# A nanobody against a WYL domain-containing protein

The surface this nanobody covers, on a WYL domain-containing protein from Acetobacteraceae, is a patch of strands and adjoining loop where hydrophobic side chains lie among charged ones. Every structure here is modelled, and each effect on binding comes from computation rather than experiment.

Target: MSVESTLRDAIQKKVVVGFTFDGKNYIGSPHALGERDGTTQVMIYRGEDAHEKRVPPMGEWSVLPLANISDIRLLPGEAFHVGHPDAKAEKDLHKITLRVA

Starting nanobody: DVQLQESGGGLVQAGGSLRLSCAASGSLLSLFLVGWWRQAPGKEREFVARIFDGKIIRLADSVKGRFTISIDSAENTLALQMNRLKPEDTAVYYCFAVDQPPYWGQGTQVTVSS

Predicted structure:
């Protein structure tokens, strides 16, 4: 599966993903796909523990280019995190093609 | 392929302790996530504990303060130390590893008598 197809599946099904970004491993709850700076990017709520009841400082929103994501996998046993409002992350992502319902 | 083998289950009185072990055919420290799940009779499998990226531990709220999870790198085993056991801890305990694809052990029975 490609990175994009895995992320689309995870967003549609509200499933947590594990992935590598800039040589580090992360767990995160992907919420939306769109564009930023002319590239496809994903809005992910991430932290050390992707738990629905966790709130900052334990977790934060990121908008990440798909081109820099590798080794992506679905983690259906992890609880999907609904996150908290973050106007900056929502402003950064344009032309949204998919988001959690 | 990573093969996982649990051991250490058994019958124990409430308040007692057990230590579960999971041996792996490949390096546990190289795996994205390793952990333990359990399934009580008539219930769905539930999360117990995991180690993410070889170092970041999460425990279910129901076992915090009673259970510890660790990797013995010399033996290449994942351990679950279970203290102050309760009858509601009775379940089949499964070792679980996430890479691509995910791997499960066969399970080991833990029975806690009152």
């Amino acid at each position: 599966m490609s990175v994009e197809s895995t992320l689309r599946d995870a967003i549609q099904k509200k499933v947590v993903v594990g992935f590598t970004f800039d040589g580090k491993n992360y767990i995160g709850s992907p919420h939306a796909l769109g564009e930023r700076d002319g590239t496809t990017q994903v809005m992910i709520y991430r932290g050390e523990d992707a738990h629905e009841k966790r709130v900052p400082p334990m977790g934060e929103w990121s908008v990440l280019p798909l081109a820099n994501i590798s080794d992506i996998r679905l983690l259906p046993g992890e609880a999907f995190h609904v996150g908290h409002p973050d106007a900056k992350a929502e402003k950064d992502l344009h032309k949204i093609t998919l988001r959690v319902a | 392929d990573v093969q996982l083998q649990e051991s250490g289950g058994g019958l124990v009185q409430a308040g007692g302790s057990l230590r579960l072990s999971c041996a792996a055919s490949g390096s546990l420290l190289s795996l994205f996530l390793v952990g333990w799940w359990r399934q009580a009779p008539g219930k769905e499998r539930e999360f117990v504990a995991r180690i993410f990226d070889g170092k970041i531990i999460r425990l279910a709220d129901s076992v915090k303060g009673r259970f510890t999870i660790s990797i013995d790198s010399a033996e290449n085993t994942l351990a679950l130390q279970m203290n102050r056991l309760k009858p509601e801890d009775t379940a089949v305990y499964y070792c679980f590893a996430v890479d691509q694809p995910p791997y499960w052990g066969q399970g080991t029975q833990v029975t806690v008598s009152s």

Numbering is sequential along each chain, not by an antibody scheme. The target's strands supply G18, F19, N25, Y26 and I27, and the loop portion runs from D71 to A79. The binder meets them with F32 in CDR1; R50, F52, D53 and R58 in CDR2; V98 and Q100 in CDR3; and framework W37.

## 1. F32Y+I56P+R58V

F32Y+I56P+R58V is a large predicted regression from the starting design. Binder F32 lies against target G18, F19, N25, I27, R73 and L75, and binder R58 pairs with target E78. The variant cannot be placed reliably; the added hydroxyl, the lost charge or a proline in CDR2 could each be responsible.

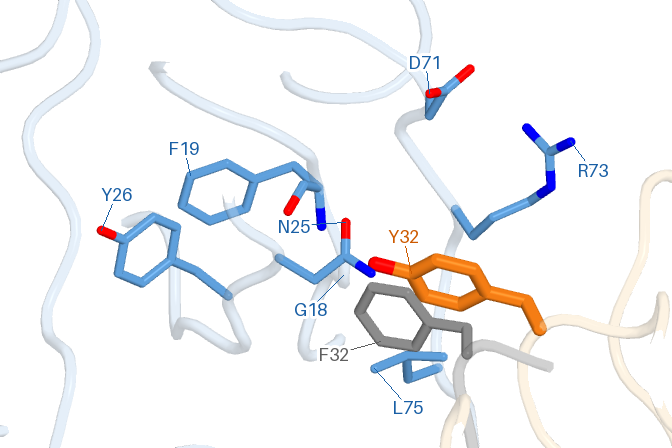
Binder F32Y near target G18, N25 and R73, with the old side chain gray, the new one orange and target residues blue. The close-ups each come from a single predicted structure, whose polar contacts are dashed; a bond that most other predictions lack is treated as absent in the text.

## 2. F32P+L33R+D53Q

F32P+L33R+D53Q is predicted to be strongly affinity-lowering. Proline removes the binder's ring at 32, arginine adds charge where L33 only grazed target E78, and glutamine replaces the aspartate that hydrogen-bonds to target N25. No dependable complex emerges to separate these effects.

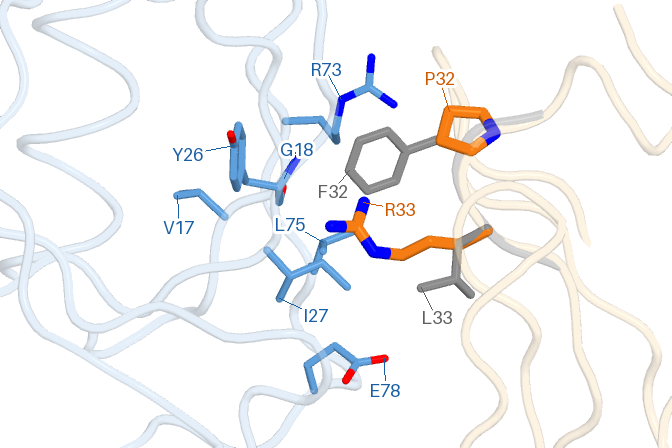
Binder F32P+L33R overlaid on the earlier pose, near target I27, L75 and E78.

## 3. F32Y+F52L+Q100L

With F32Y+F52L+Q100L, affinity is expected to fall steeply. Binder F52 rests on target N25, Y26 and I27, which leucine may cover less well. Leucine at 100 cannot reproduce a side-chain hydrogen bond to the target's I72 backbone. The new contacts are uncertain.

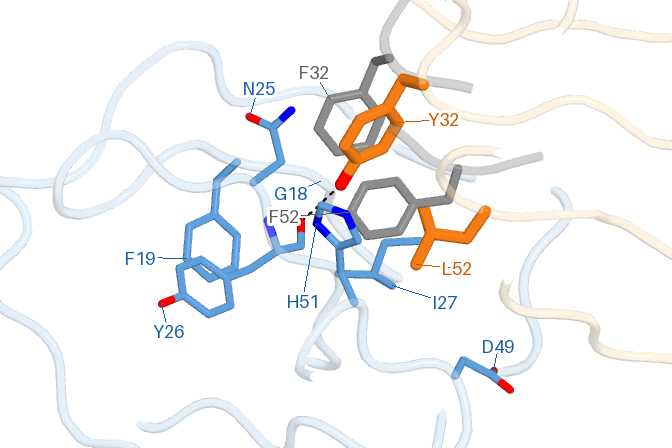
Binder F32Y+F52L near target N25, Y26 and I27.

## 4. F32L+L33I

The F32L+L33I variant's affinity is estimated to be far below the starting design's. Both CDR1 swaps remain hydrophobic, yet the binder has no settled position. Since its L33 contributed little contact, I suspect the loss of the flat ring, though neither swap is isolated.

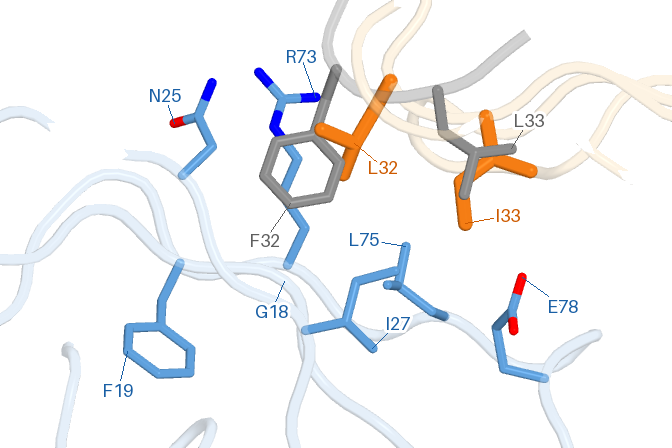
Binder F32L+L33I near target G18, I27 and L75.

## 5. L31M+I56P+Q100N

Modelled with L31M+I56P+Q100N, the binder badly underperforms the starting design. Its L31 had no lasting contact and its I56 only brushed target E48. Asparagine may be too short to reach the target's I72 backbone, or proline may distort CDR2; the geometry is too doubtful to say.

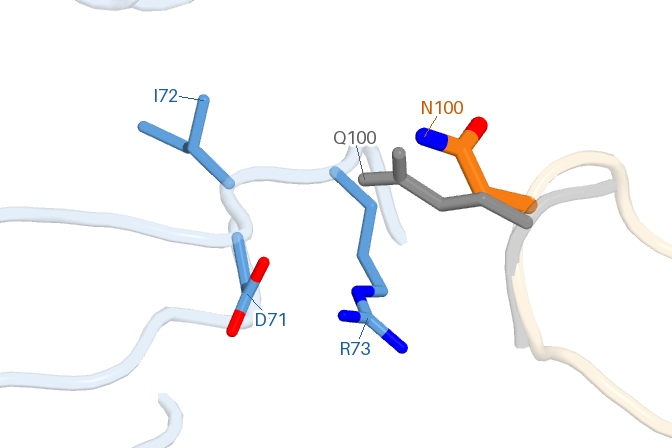
Binder Q100N near target D71, I72 and R73.

## 6. F52G+D53S+R58G

For F52G+D53S+R58G, predicted affinity is greatly diminished. The swaps strip or shorten the CDR2 side chains that met target N25, Y26, I27 and E78. Two glycines may also loosen the loop, and no clear binding mode remains.

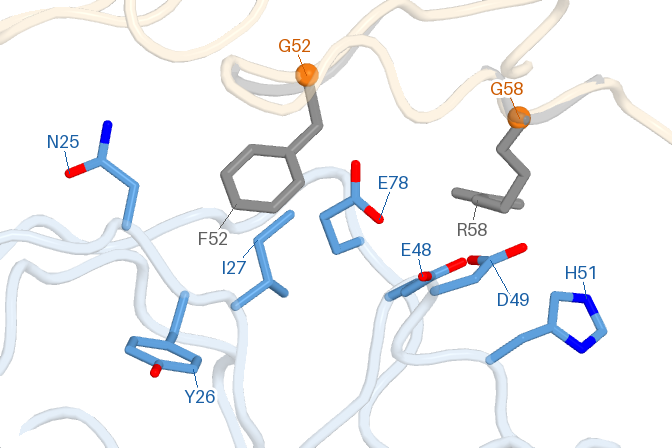
Binder F52G+R58G overlaid on the earlier pose, near target Y26, I27 and E78.

## 7. F32Y+V98F

F32Y+V98F marks a large step back in computed binding. Binder F32 and V98 both touch target R73 and L75, so enlarging both may crowd a shared space, although the variant's placement is unreliable.

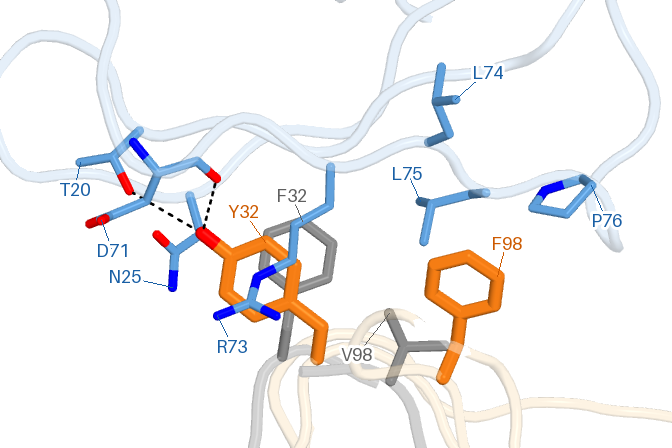
Binder F32Y+V98F near target N25, R73 and L75.

## 8. F32S+I56Y

F32S+I56Y is modelled as sharply weakening affinity. Serine offers little of the surface that binder F32 laid across the target's strands, and a ring at peripheral position 56 apparently cannot compensate. No convincing complex forms, and the starting design remains the best design so far.

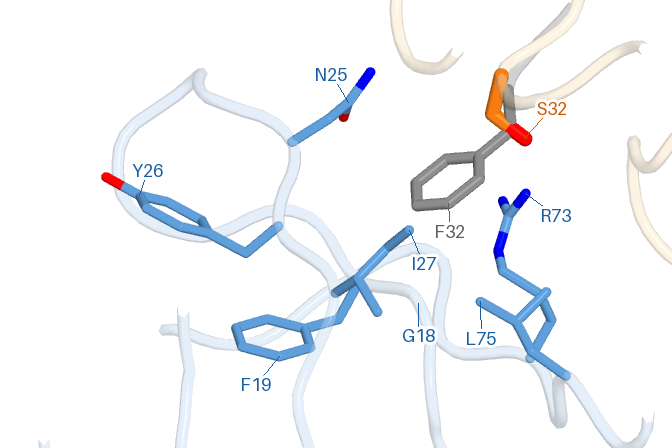
Binder F32S overlaid on the earlier pose, near target G18, N25 and I27.

## 9. L33M+D99A+P102W

With L33M+D99A+P102W, affinity is expected to increase. Binder M33 reaches target L75, where leucine only skimmed target E78. In CDR3, A99 turns a marginal contact with target R73 into a backbone hydrogen bond, and W102 covers target L75 and P76, whereas proline had no steady partner. Binder D53 loses its packing against target N25 but keeps the hydrogen bond.

Burying more of the loop's nonpolar surface plausibly explains the gain, though no single swap can claim it. All three are carried forward.

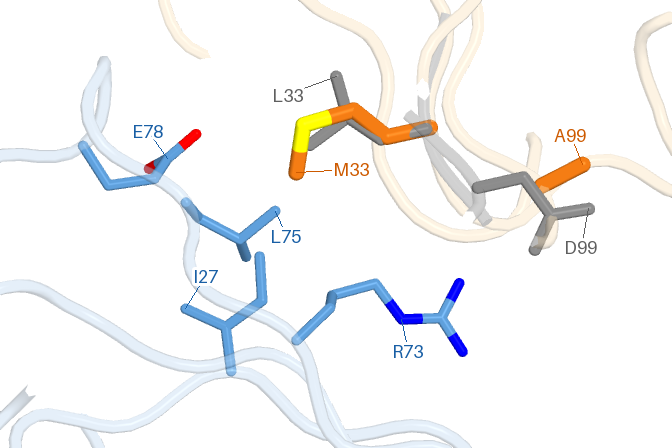
Binder L33M+D99A near target I27, R73, L75 and E78.

## 10. F32E+F52V+I56A

Estimated affinity for F32E+F52V+I56A is much lower than for the best design so far. Both binder rings over target N25 and I27 disappear, and glutamate would be costly to bury there. The model finds no trustworthy arrangement.

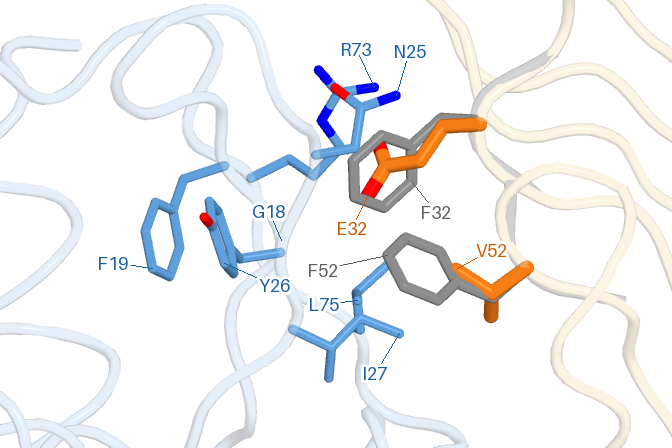
Binder F32E+F52V overlaid on the earlier pose, near target N25, Y26 and I27.

## 11. F52M+D53E

Carrying F52M+D53E, the binder is predicted to fall far short of the best design so far. A flexible chain replaces its ring on the target's strands, and the longer acid may misalign the hydrogen bond to target N25. With the pose unresolved, both explanations are tentative.

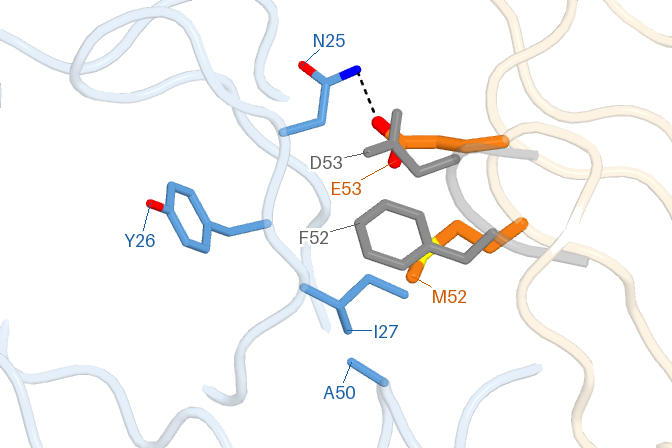
Binder F52M+D53E near target N25, Y26 and I27.

## 12. R50K+D53S

R50K+D53S leaves computed affinity much reduced. Binder R50 forms a salt bridge with target E78; lysine keeps the charge but lacks arginine's broad hydrogen-bonding head. Serine may also fail to reach target N25. The variant has no well-defined docking position.

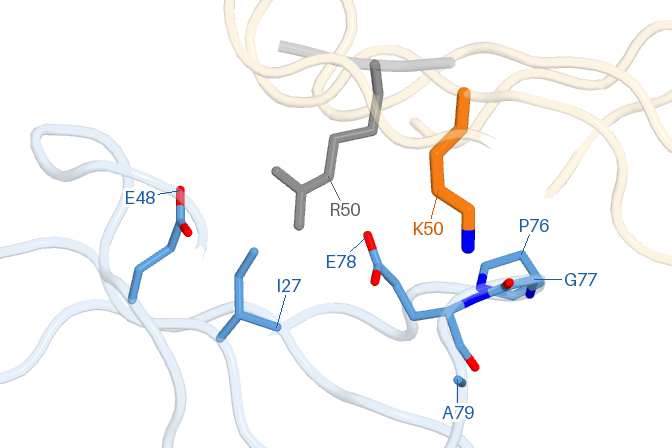
Binder R50K near target G77, E78 and A79.

## 13. R50P+D53H

R50P+D53H is a major predicted setback. Proline removes the binder charge facing target E78 and could strain the backbone, while histidine changes the partner offered to target N25. Where this variant would sit is unclear.

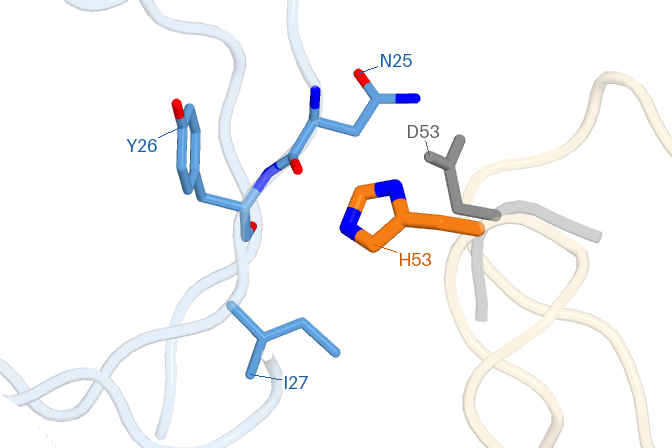
Binder D53H overlaid on the earlier pose, near target N25, Y26 and I27.

## 14. F32L+R58Y

F32L+R58Y is computed to lower affinity severely. Binder R58 now hydrogen-bonds to the target's G77 backbone as well as pairing with target E78, and tyrosine cannot supply that charge. The ring at binder position 32 goes too, and no credible pose results.

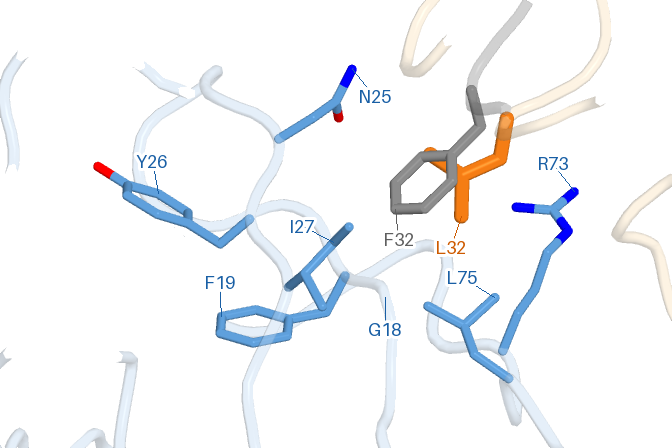
Binder F32L near target G18, N25, I27 and R73.

## 15. I56T+I57T

Given I56T+I57T, affinity is predicted to rise. Neither CDR2 position holds a steady target contact before or after, and binder A99 loses its backbone hydrogen bond to target R73. The contacts do not explain why these more polar side chains help. Both swaps are kept.

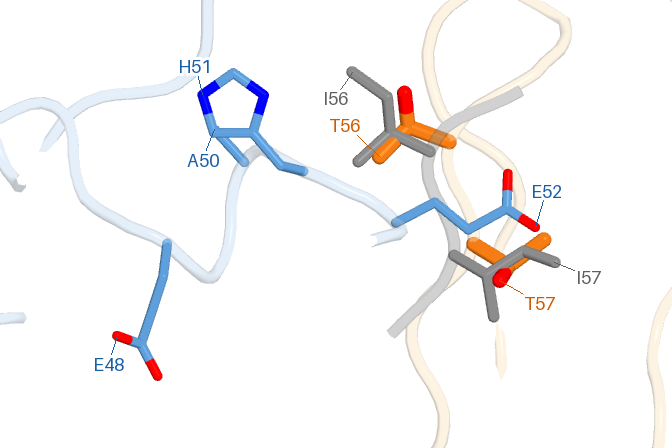
Binder I56T+I57T with target E48, A50, H51 and E52.

## 16. Q100R+P101D

The Q100R+P101D variant's affinity is estimated to exceed that of the best design so far. Binder position 100 trades a hydrogen bond to the target's I72 backbone for a salt bridge with target D71, while position 101 stays without a regular partner. Binder A99 regains its bond to target R73, and binder V98 lets go of target L75.

The new charge pair is an appealing explanation, but removing proline could also let CDR3 settle differently. Both swaps go forward.

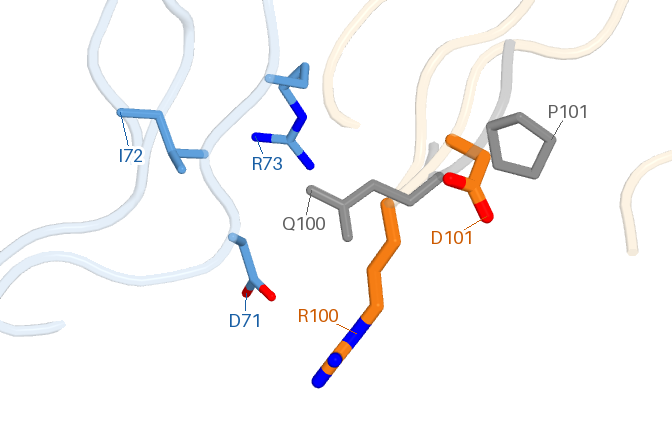
Binder Q100R+P101D near target D71, I72 and R73.

## 17. D53N+R58H

Modelled with D53N+R58H, the binder performs far below the best design so far. Its N53 still hydrogen-bonds to target N25, though the accompanying packing is lost. Its H58 leans against target H51, giving up arginine's contacts with target G77 and E78. That lost salt bridge and backbone bond seem the likelier cost.

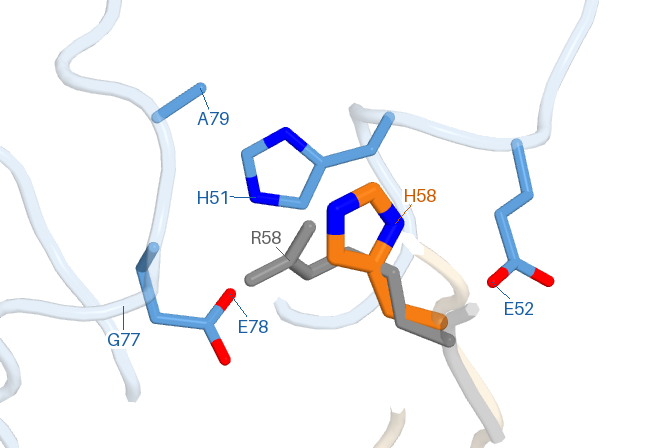
Binder R58H near target H51, G77 and E78.

## 18. V98Y+W102V

For V98Y+W102V, predicted affinity is diminished against the best design so far. Binder Y98 keeps valine's contact with target R73, and both it and binder F32 pick up target L75. But binder V102 loses tryptophan's hydrogen bond to the target's L74 backbone and its cover of target L75 and P76. The gains apparently do not repay that loss.

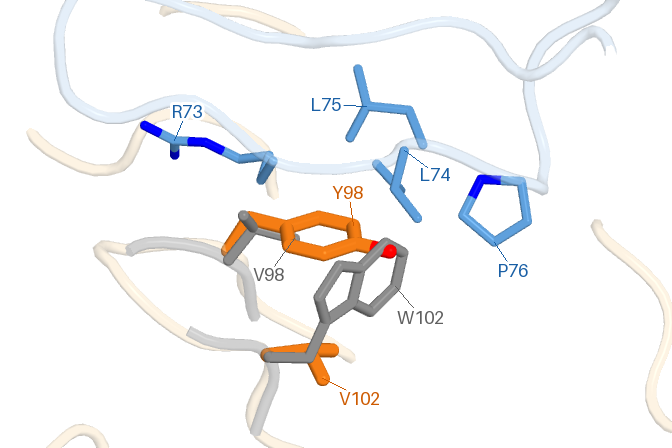
Binder V98Y+W102V near target R73, L74, L75 and P76.

## 19. F32Q+R100N

F32Q+R100N is a steep regression in modelled binding. A polar amide replaces the binder's ring over target G18, N25, I27 and R73, and neutral asparagine cannot form the salt bridge to target D71. No new contacts can be assigned with confidence.

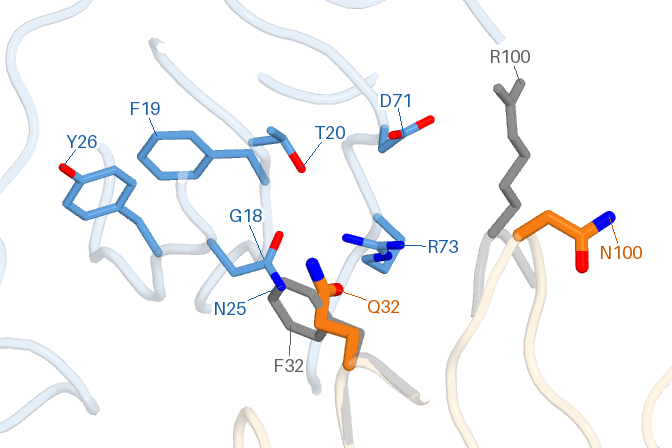
Binder F32Q+R100N overlaid on the earlier pose, near target N25, D71 and R73.

## The final design and what the target wants

The overall best is the design from trial 16, carrying L33M+I56T+I57T+D99A+Q100R+P101D+P102W. Its predicted binding is far better than the starting design's, and its interface is modelled with confidence.

Final nanobody: DVQLQESGGGLVQAGGSLRLSCAASGSLLSLFMVGWWRQAPGKEREFVARIFDGKTTRLADSVKGRFTISIDSAENTLALQMNRLKPEDTAVYYCFAVARDWYWGQGTQVTVSS

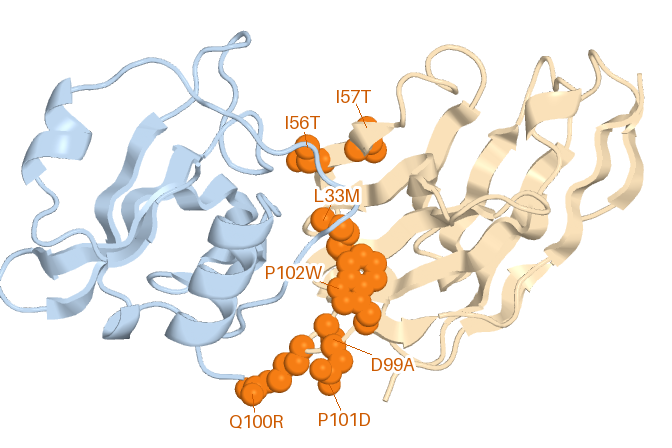
The final complex, with the target pale blue, the binder pale orange and side chains that differ from the start as orange spheres.

The predictions favor phenylalanines at binder positions 32 and 52 over the target's strands, with binder D53 hydrogen-bonding to target N25. Along the target's loop they favor nonpolar cover: binder M33 and W102 on target L75, binder V98 against target R73, and framework W37 and F47 on target G77. Binder A99 and W102 add hydrogen bonds to target R73 and L74, respectively. Arginines suit the acids at either end, with binder R50 and R58 meeting target E78 and binder R100 meeting target D71. The binder's threonines at 56 and 57 are favored together, for no evident contact reason.

The predictions argue against replacing binder F32, R50, F52, D53 or R58, even with similar residues, and against shrinking W102. Every variant that does so fares worse, although each carries several swaps, so the case against any one is an inference. The favored route preserves that aromatic and charged core while extending contact along the target's loop.